Mutations in a nanobody against an unannotated freshwater metagenome protein

Target, possibly a single domain of the protein: MATVRLRRGAQEDVAKADGSQLSAIANGLKKLQVSPDLRGEALGDNLAGYRKLVLGCRKLRIVYKYDPLEDLVIVIAIGRRRDEEVYKLALSRISDDSADSLGDI

Starting nanobody, numbered sequentially rather than by an antibody scheme: DVQLQASGGGSVQAGGSLRLSCVASQNLSTDTIMGWYRQVPGSQRERVALIFNGYTFYAGSVEGRFTISRDNAKNSIYLQMNNLKPEDSAVYYCRAEGKNGYWGQGTQVTVSS

The predicted pose of the binder on its target:
């Protein structure tokens, strides 16, 4: 099973979620442990190399990257599709990769 | 039915530490979302920490100072609170999310400057 790690921004996204959102997020994170390269949809443009997983509530997305060599999923944003909110968050956060306080990835 | 019992509150000076405990009346799976909340009178209840399936999450105001942990053998979760600040003063509650909204009994934490 793949290791799933959340960057600091994604951890804050979970901390802000309400109860129904939290249940959907927990289920989505569990799903990403199995075949993460087959789940969700690939993103393009400025988020090329990342994927999104649509959560059961359909209002939320998990934006993540999968490293098959390490069998590692890195979650960078969890948020709503409305007004491209989650994609704007993800884009702003990928410039902070090297500053992640959780270490290497 | 699941009952939750929170304990370990008290009064400390700023910079001090406290450890809260929460015991569930029955075993809950590691997939069950457990958490700590706090409430100051007149305000909405704030989530400060969550634990489920090996993941831990913290509110930004407590990250680096608080640590949630789970002991499945004792059917318990804990909140280690370090470097406490006056703004951490509140009634702290524990909860098992996703099932009838189980709330633990609150425990008062008071931090003096």
């Amino acid at each position: 099973m793949a290791t799933v790690r959340l960057r600091r921004g994604a951890q804050e996204d979970v901390a802000k979620a309400d109860g129904s959102q939290l249940s959907a997020i927990a289920n989505g994170l569990k799903k990403l442990q199995v075949s993460p390269d087959l789940r969700g949809e690939a993103l393009g443009d400025n988020l090329a190399g990342y994927r999104k997983l649509v959560l059961g509530c359909r209002k939320l997305r998990i934006v993540y990257k999968y490293d098959p060599l390490e069998d590692l999923v890195i979650v960078i944003a969890i948020g709503r599709r409305r007004d491209e909110e989650v994609y704007k968050l993800a884009l702003s956060r990928i410039s902070d990769d090297s500053a992640d306080s959780l270490g290497d990835i | 039915d699941v009952q939750l019992q929170a304990s370990g509150g008290g009064s400390v000076q700023a910079g001090g530490s406290l450890r809260l405990s929460c015991v569930a009346s029955q075993n809950l799976s590691t997939d069950t979302i457990m958490g700590w909340y706090r409430q100051v009178p007149g305000s909405q209840r704030e989530r400060v920490a969550l634990i489920f399936n090996g993941y831990t999450f913290y509110a930004g105001s407590v990250e680096g100072r608080f640590t949630i942990s789970r002991d499945n053998a004792k059917n318990s979760i804990y909140l280690q609170m370090n470097n406490l600040k006056p703004e951490d003063s509140a009634v702290y509650y524990c909860r098992a999310e996703g099932k009838n909204g189980y709330w633990g009994q609150g425990t008062q934490v008071t931090v003096s400057s």

All structures and binding effects described here come from computation, not from measurement.

Step 1. Per the model, G54Q+Y55W+F57N probably lowers affinity for the target. The variant cannot be placed reliably. In the starting CDR2, Gly54 makes no lasting contact, Tyr55 lies against target Val4 and hydrogen-bonds to Gln33, and Phe57 covers target Leu6, Gln11 and Val14. A small polar Asn may suit that largely nonpolar patch poorly, but the mutations are not tested separately.

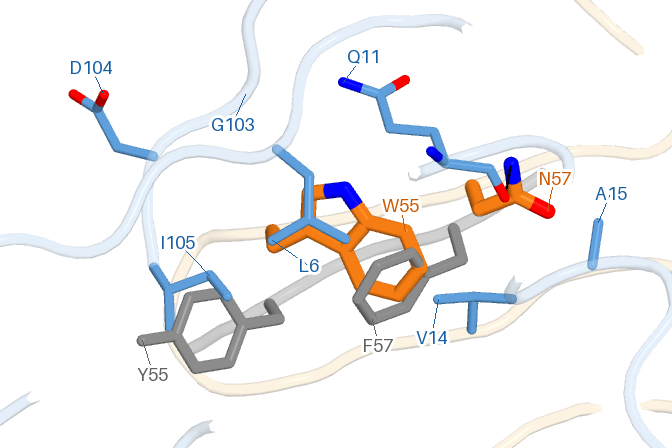
Y55W and F57N with target Leu6, Gln11, Val14 and Ile105, showing old side chains in gray, new ones in orange and target residues in blue. The close-ups each come from a single predicted structure, whose polar contacts are dashed; the discussion ignores those that don't recur across predictions.

Step 2. Relative to the starting baseline, N53L+G54Q strengthens the predicted association with the target. CDR2 residue 53 exchanges a glancing contact with target Lys30 for one with Gln33, which the new Gln54 also brushes. Such light contacts do not explain the gain. Both mutations enter the baseline.

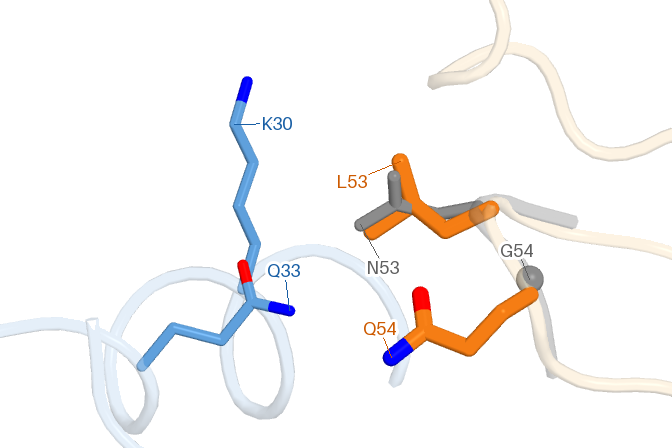
N53L and G54Q with target Lys30 and Gln33.

Step 3. Predicted affinity following Q54H+T56I, with the baseline as reference, decreases. His54 grazes target Val4 instead of Gln33, and Ile56 loses the faint contact of Thr56 with target Ile105. Neither CDR2 replacement finds a substantial partner, and the baseline stands.

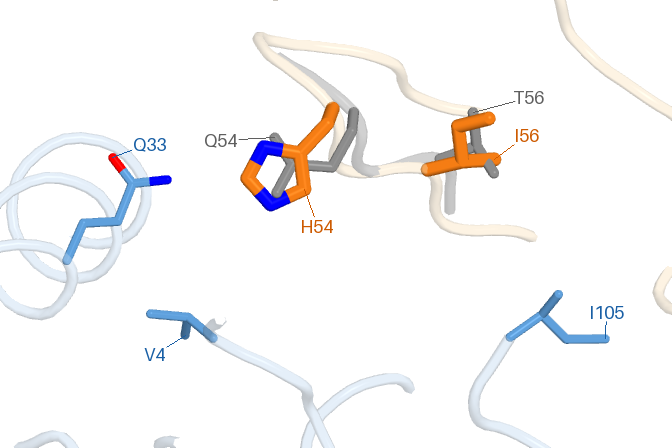
Q54H and T56I with target Val4, Gln33 and Ile105.

Step 4. Checked in silico, L53F looks like a downgrade. Leu53 only skims target Gln33, whereas Phe53 rests against target Lys30, and CDR3 Glu97 gains contact with target Leu22. The added contacts leave the decline unexplained, and Leu53 stays.

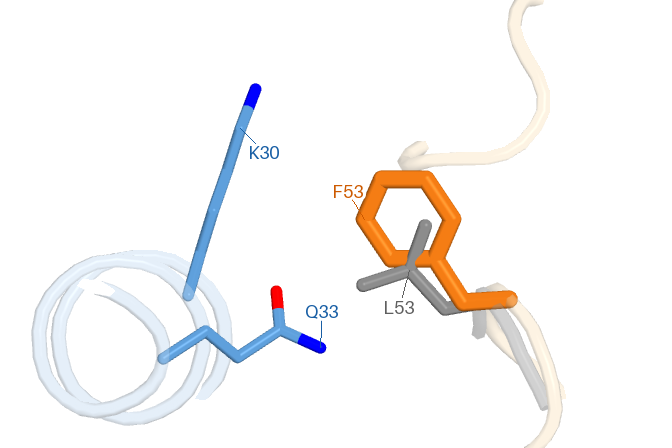
L53F with target Lys30 and Gln33.

Step 5. The model suggests that D31G+Y58R greatly lowers affinity. No dependable binding arrangement emerges. CDR1 Asp31 lies against target Lys30 and forms a salt bridge with it, which Gly cannot do, while CDR2 Tyr58 only brushes target Ala15. Losing the charge pair is a plausible cause, although Arg58 may contribute.

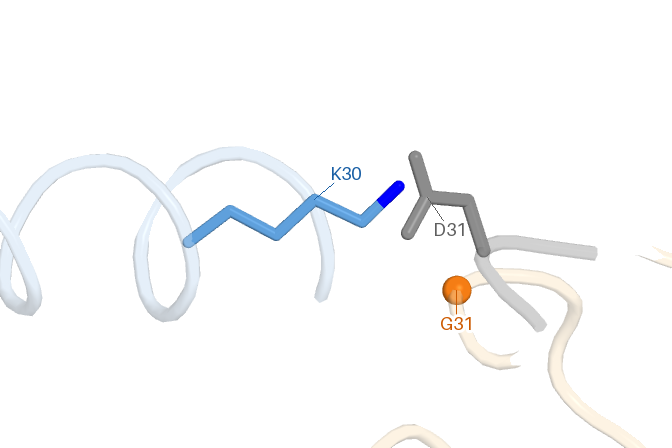
D31G with target Lys30.

Step 6. Relative to the baseline, Q54L+Y55I greatly weakens the modelled association. The variant's placement is uncertain. Gln54 is marginal at target Gln33, but Tyr55 contacts Val4 and Leu6 of a target strand and hydrogen-bonds to the Val4 backbone. Ile has neither the reach nor the hydroxyl of Tyr, making position 55 the likelier source of the loss.

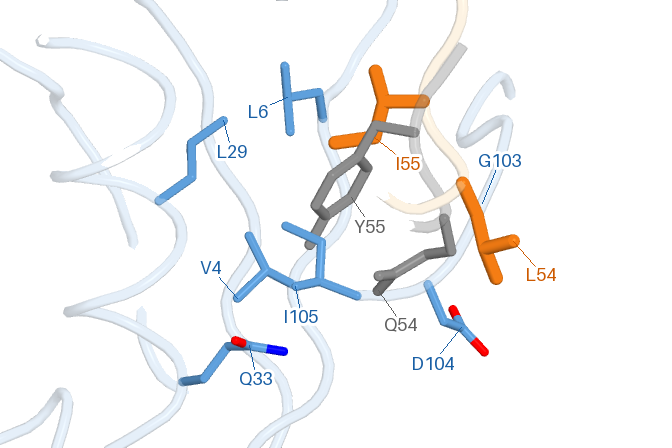
Y55I and Q54L with target Val4, Leu6, Leu29 and Gln33.

Step 7. Computed affinity following T32D increases greatly over the baseline. Neither Thr nor Asp at this CDR1 position holds a steady target contact. Elsewhere, nanobody Ile33 gains target Ser23, Phe57 gains target Ala15 and Glu97 gains target Leu22. The effect appears indirect, perhaps through loop positioning or attraction to the target's nearby positive charge. T32D joins the baseline.

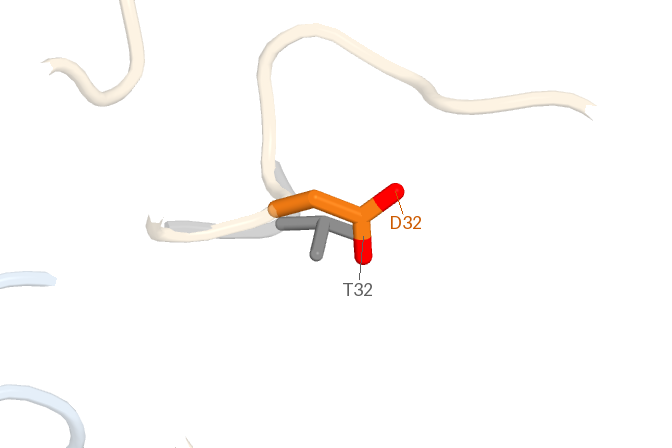
T32D, with no target residue near enough to be drawn.

Step 8. Assessed in silico, L50I+L53N looks like a major downgrade. Ile50 retains the contact of CDR2 Leu50 with target Leu22. Leu53 now lies along target Lys30, a contact that reversion to Asn removes, and nanobody Phe57 loses target Ala15. Leu may suit the hydrocarbon stem of that lysine better than Asn, though the altered branching at 50 could also matter.

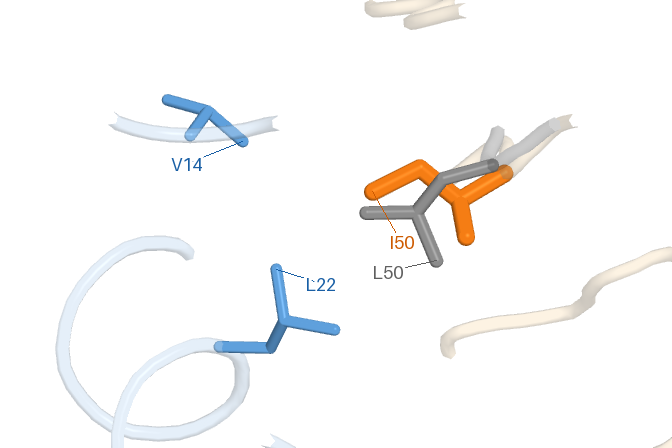
L50I with target Val14 and Leu22.

Step 9. Per the model, Y55F+Y58V+E97V probably reduces affinity sharply. Phe55 keeps the contacts of Tyr55 with target Leu6 and Leu29 and rests against Val4, but the hydrogen bond to the Val4 backbone disappears. Val58 still grazes target Ala15 and Val97 still meets target Leu22, while nanobody Ile33 and Phe57 lose target Ser23 and Ala15, respectively. The missing hydroxyl is a reasonable suspect, but is not isolated.

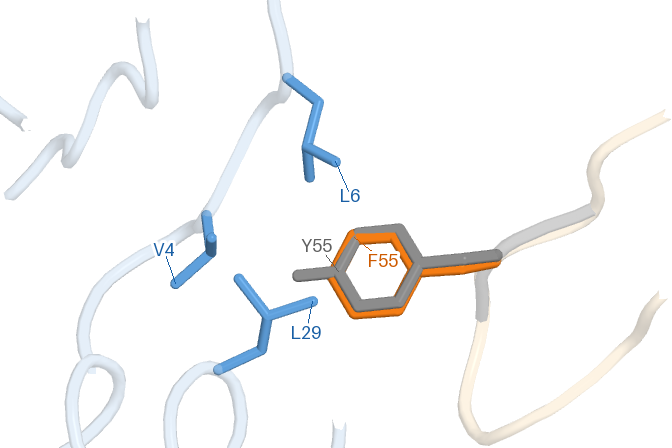
Y55F with target Val4, Leu6 and Leu29.

Step 10. Against the baseline, I33W markedly weakens the predicted association. CDR1 Ile33 sits on Leu22, Ser23 and Ala26 of a target helix, whereas Trp33 spans target Val14 and Leu22 and hydrogen-bonds to the Leu22 backbone. The nanobody shifts, its Phe57 loses target Ala15, and the salt bridge from framework Glu63 to target Arg8 breaks. In this background, the large indole seems to fit only by displacing other contacts.

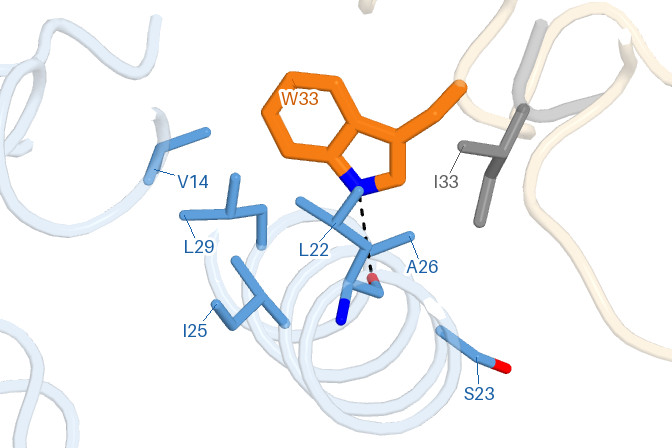
I33W with target Val14, Leu22, Ser23 and Ala26.

Step 11. Expected affinity following F57M falls far below that of the baseline. Of the Phe57 partners, Met57 keeps target Gln11 and Val14 but gives up Leu6 and Ala15. Nanobody Ile33, Phe52 and Tyr55 lose target Ser23, Ala26 and Leu29, respectively, despite new contacts from Asp31 to target Lys30 and from Tyr55 to target Arg5 and the Leu6 backbone. A flexible chain may seat CDR2 less well here.

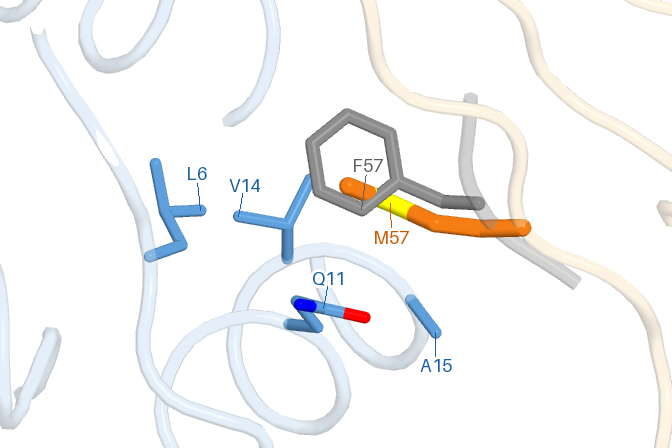
F57M with target Leu6, Gln11, Val14 and Ala15.

Step 12. Examined in silico, D31A+Y55V looks like a step down. Ala31 forfeits the salt bridge to target Lys30, although neighboring Asp32 takes it over, possibly cushioning the loss. Val55 meets target Gly103 in place of Val4, Leu6 and Leu29. Nanobody Phe52 gains target Leu22 and Ile25, but the Ile33 contact with target Ala26, the Phe57 contact with target Leu6 and the Glu63 bridge to target Arg8 vanish.

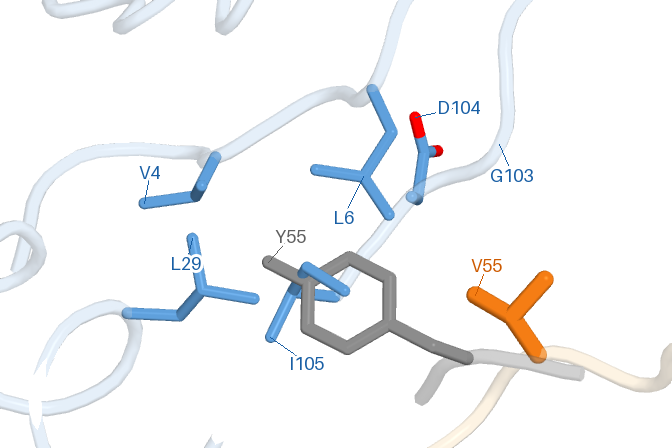
Y55V with target Val4, Leu6, Leu29 and Gly103.

Step 13. According to the model, G101N probably leaves affinity about the same. Neither residue at this CDR3 position engages the target steadily, consistent with the neutral result. The baseline keeps Gly101.

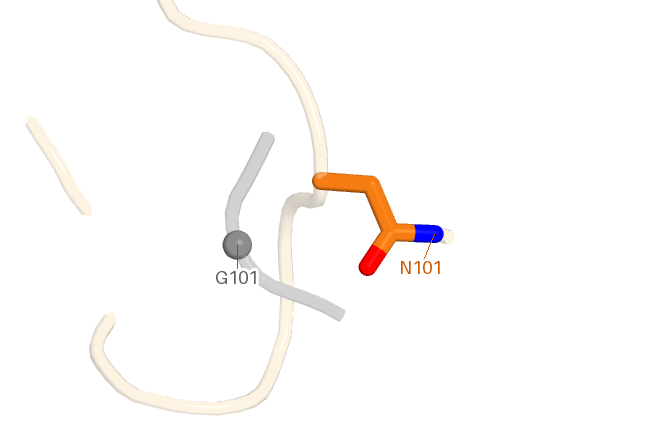
G101N, with no target residue within drawing range.

Step 14. Relative to the baseline, I33Q+L53I+Y58H severely weakens the computed association. Gln33 of the nanobody only skims target Leu22, Ser23 and Ala26, suggesting that a polar amide is a poor substitute for Ile on this helix face. Ile53 leaves target Lys30 to graze Leu29, and His58 loses a faint contact with target Ala15. CDR2 also rearranges: Phe52 gains target Leu22 and Ile25, Phe57 loses target Leu6, and Tyr55 leaves target Leu29 and moves its backbone hydrogen bond from target Val4 to Leu6.

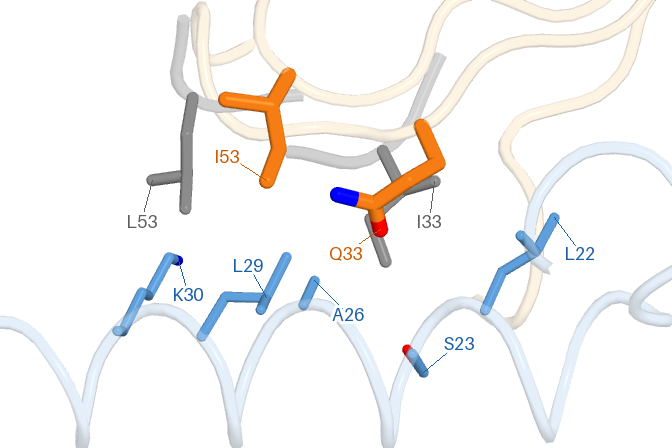
I33Q and L53I with target Leu22, Ser23, Ala26, Leu29 and Lys30.

Step 15. Modelled affinity following I33F+E97R decreases from the baseline. Phe33 keeps target Leu22 and Ser23 but not Ala26, and Arg97 trades the contact with target Leu22 for a hydrogen bond to Asn27. The nanobody shifts, and CDR2 rearranges as in step 14. The new bond apparently does not repay this disturbance.

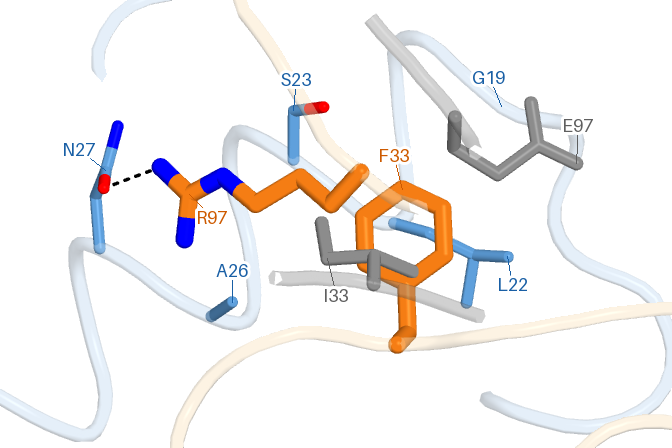
I33F and E97R with target Leu22, Ser23, Ala26 and Asn27.

Step 16. Checked in silico, L53Y+Y55Q+F57N looks like a substantial downgrade. The model finds no trustworthy placement. Leu53 contacts target Lys30 in the baseline, while Tyr55 and Phe57 together cover target Leu6, Val14, Ala15 and Leu29. Replacing both rings with amides probably leaves that hydrophobic surface poorly matched.

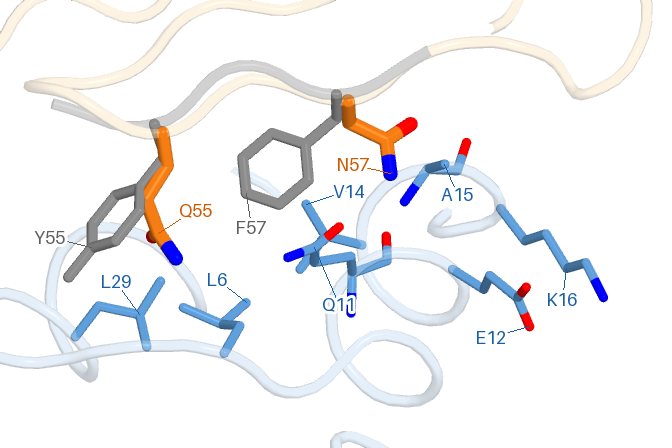
Y55Q and F57N, overlaid on the baseline pose, with target Leu6, Gln11, Val14, Ala15 and Leu29.

Step 17. Per the model, L28I+I33W+F57V probably boosts affinity. CDR1 residue 28 stays clear of the target. Trp33 again replaces the Ile33 contacts, spanning target Val14 and Leu22 and bonding to the Leu22 backbone. Val57 releases target Leu6 but keeps Gln11, Val14 and Ala15. Nanobody Asp32 now touches and hydrogen-bonds to target Ser23, and Phe52 gains target Lys30. Since I33W alone is strongly unfavorable, context matters: residues 33 and 57 both meet target Val14, so the compact Val may make room for the indole, although a role for L28I is not excluded. All three mutations enter the baseline.

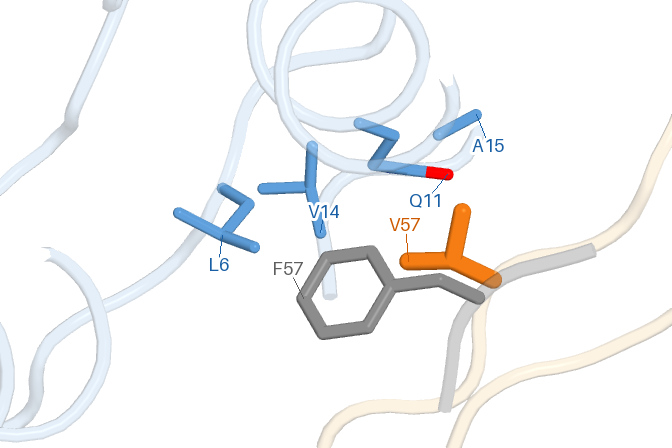
F57V with target Leu6, Gln11, Val14 and Ala15.

Step 18. Compared with this baseline, D32Q+W33G+F52I greatly weakens the predicted association. Gln32 loses target Ser23, and Gly33 abandons target Val14 and Leu22. In CDR2, Phe52 lies across target Ala26, Leu29 and Lys30, whereas Ile52 meets Leu22 and Ala26. The nanobody shifts, bringing Leu53 onto target Ala26 and Lys30 and taking Tyr55 off target Ile105. Removing both rings probably hollows out the interface core.

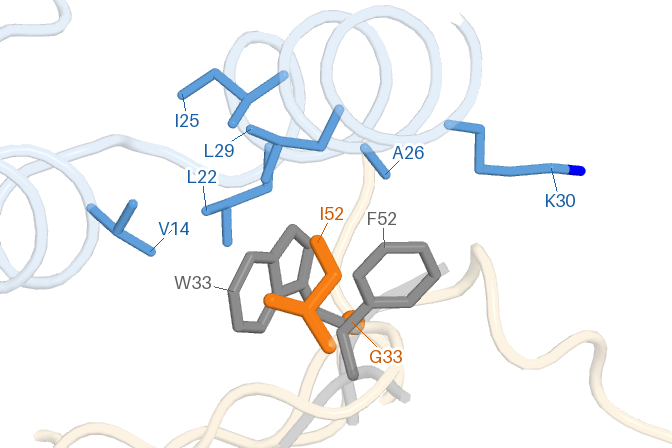
F52I and W33G with target Val14, Leu22, Ala26, Leu29 and Lys30.

Step 19. Predicted affinity following W33I+F52M+G98T, with the baseline as reference, decreases. Ile33 retains target Leu22 without the backbone bond or the Val14 contact. Met52 reaches target Val14, Ile25 and Ala26 but leaves Leu29 and Lys30, and CDR3 Thr98 grazes target Ser23 as Gly did. Nanobody Asp32 loses target Ser23, while Leu53 gains target Ala26 and Lys30 and framework Arg47 bonds to the target Val14 backbone. Keeping hydrophobic bulk at 33 and 52 may explain why the loss is milder than in step 18.

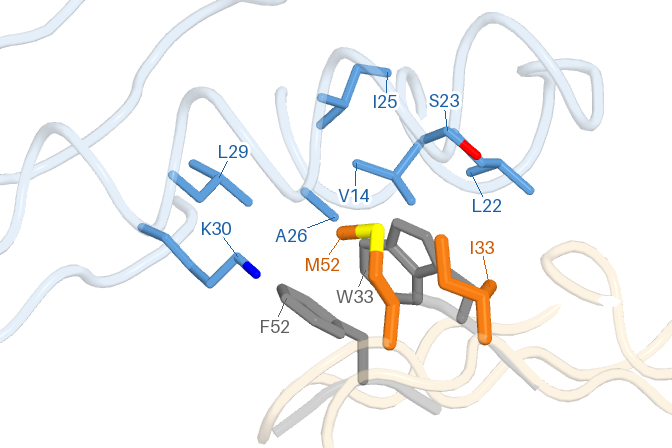
F52M and W33I with target Val14, Leu22, Ile25, Ala26, Leu29 and Lys30.

The best design is that of step 17, carrying L28I+T32D+I33W+N53L+G54Q+F57V. It has a confidently modelled interface and is predicted to bind far better than the starting nanobody.

Final sequence: DVQLQASGGGSVQAGGSLRLSCVASQNISTDDWMGWYRQVPGSQRERVALIFLQYTVYAGSVEGRFTISRDNAKNSIYLQMNNLKPEDSAVYYCRAEGKNGYWGQGTQVTVSS

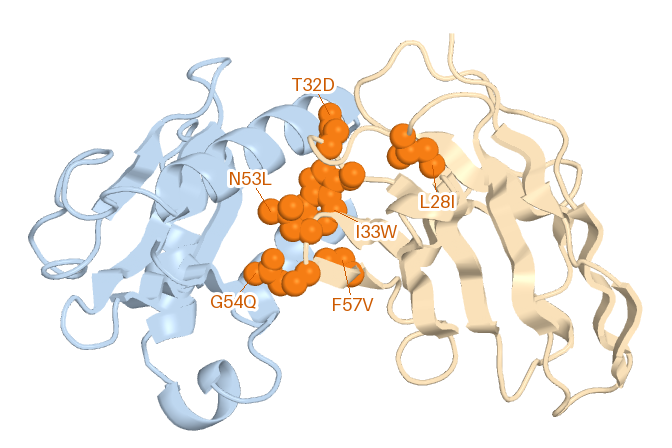
The whole final complex, with the target in pale blue, the nanobody in pale orange and side chains that differ from the start as orange spheres.

For this target, the predictions favor a hydrophobic core over its helices. Nanobody Trp33, Leu50 and Glu97 gather around target Leu22, while Phe52 covers target Ala26, Leu29 and Lys30. Size appears to need balancing between positions 33 and 57: Ile with Phe is workable and Trp with Val scores better alongside Ile28, but Trp with Phe fares poorly. Position 55 favors Tyr, which supplies both a ring for target Val4, Leu6, Leu29 and Ile105 and a hydrogen bond to the Val4 backbone.

Around this core, the predictions favor Asp31 paired with target Lys30, Asp32 beside target Ser23, and Leu53 with Gln54 at the edge. Framework Arg47 bonds to the backbone of target Ala15 and Ala17, and Glu63 pairs with target Arg8, although neither is mutated here. Single mutations argue against Phe53 and Met57. Combined mutations suggest avoiding amides at 33, 55 and 57, Gly at 33, loss of the acid at 31, and replacement of Phe52 or Tyr55.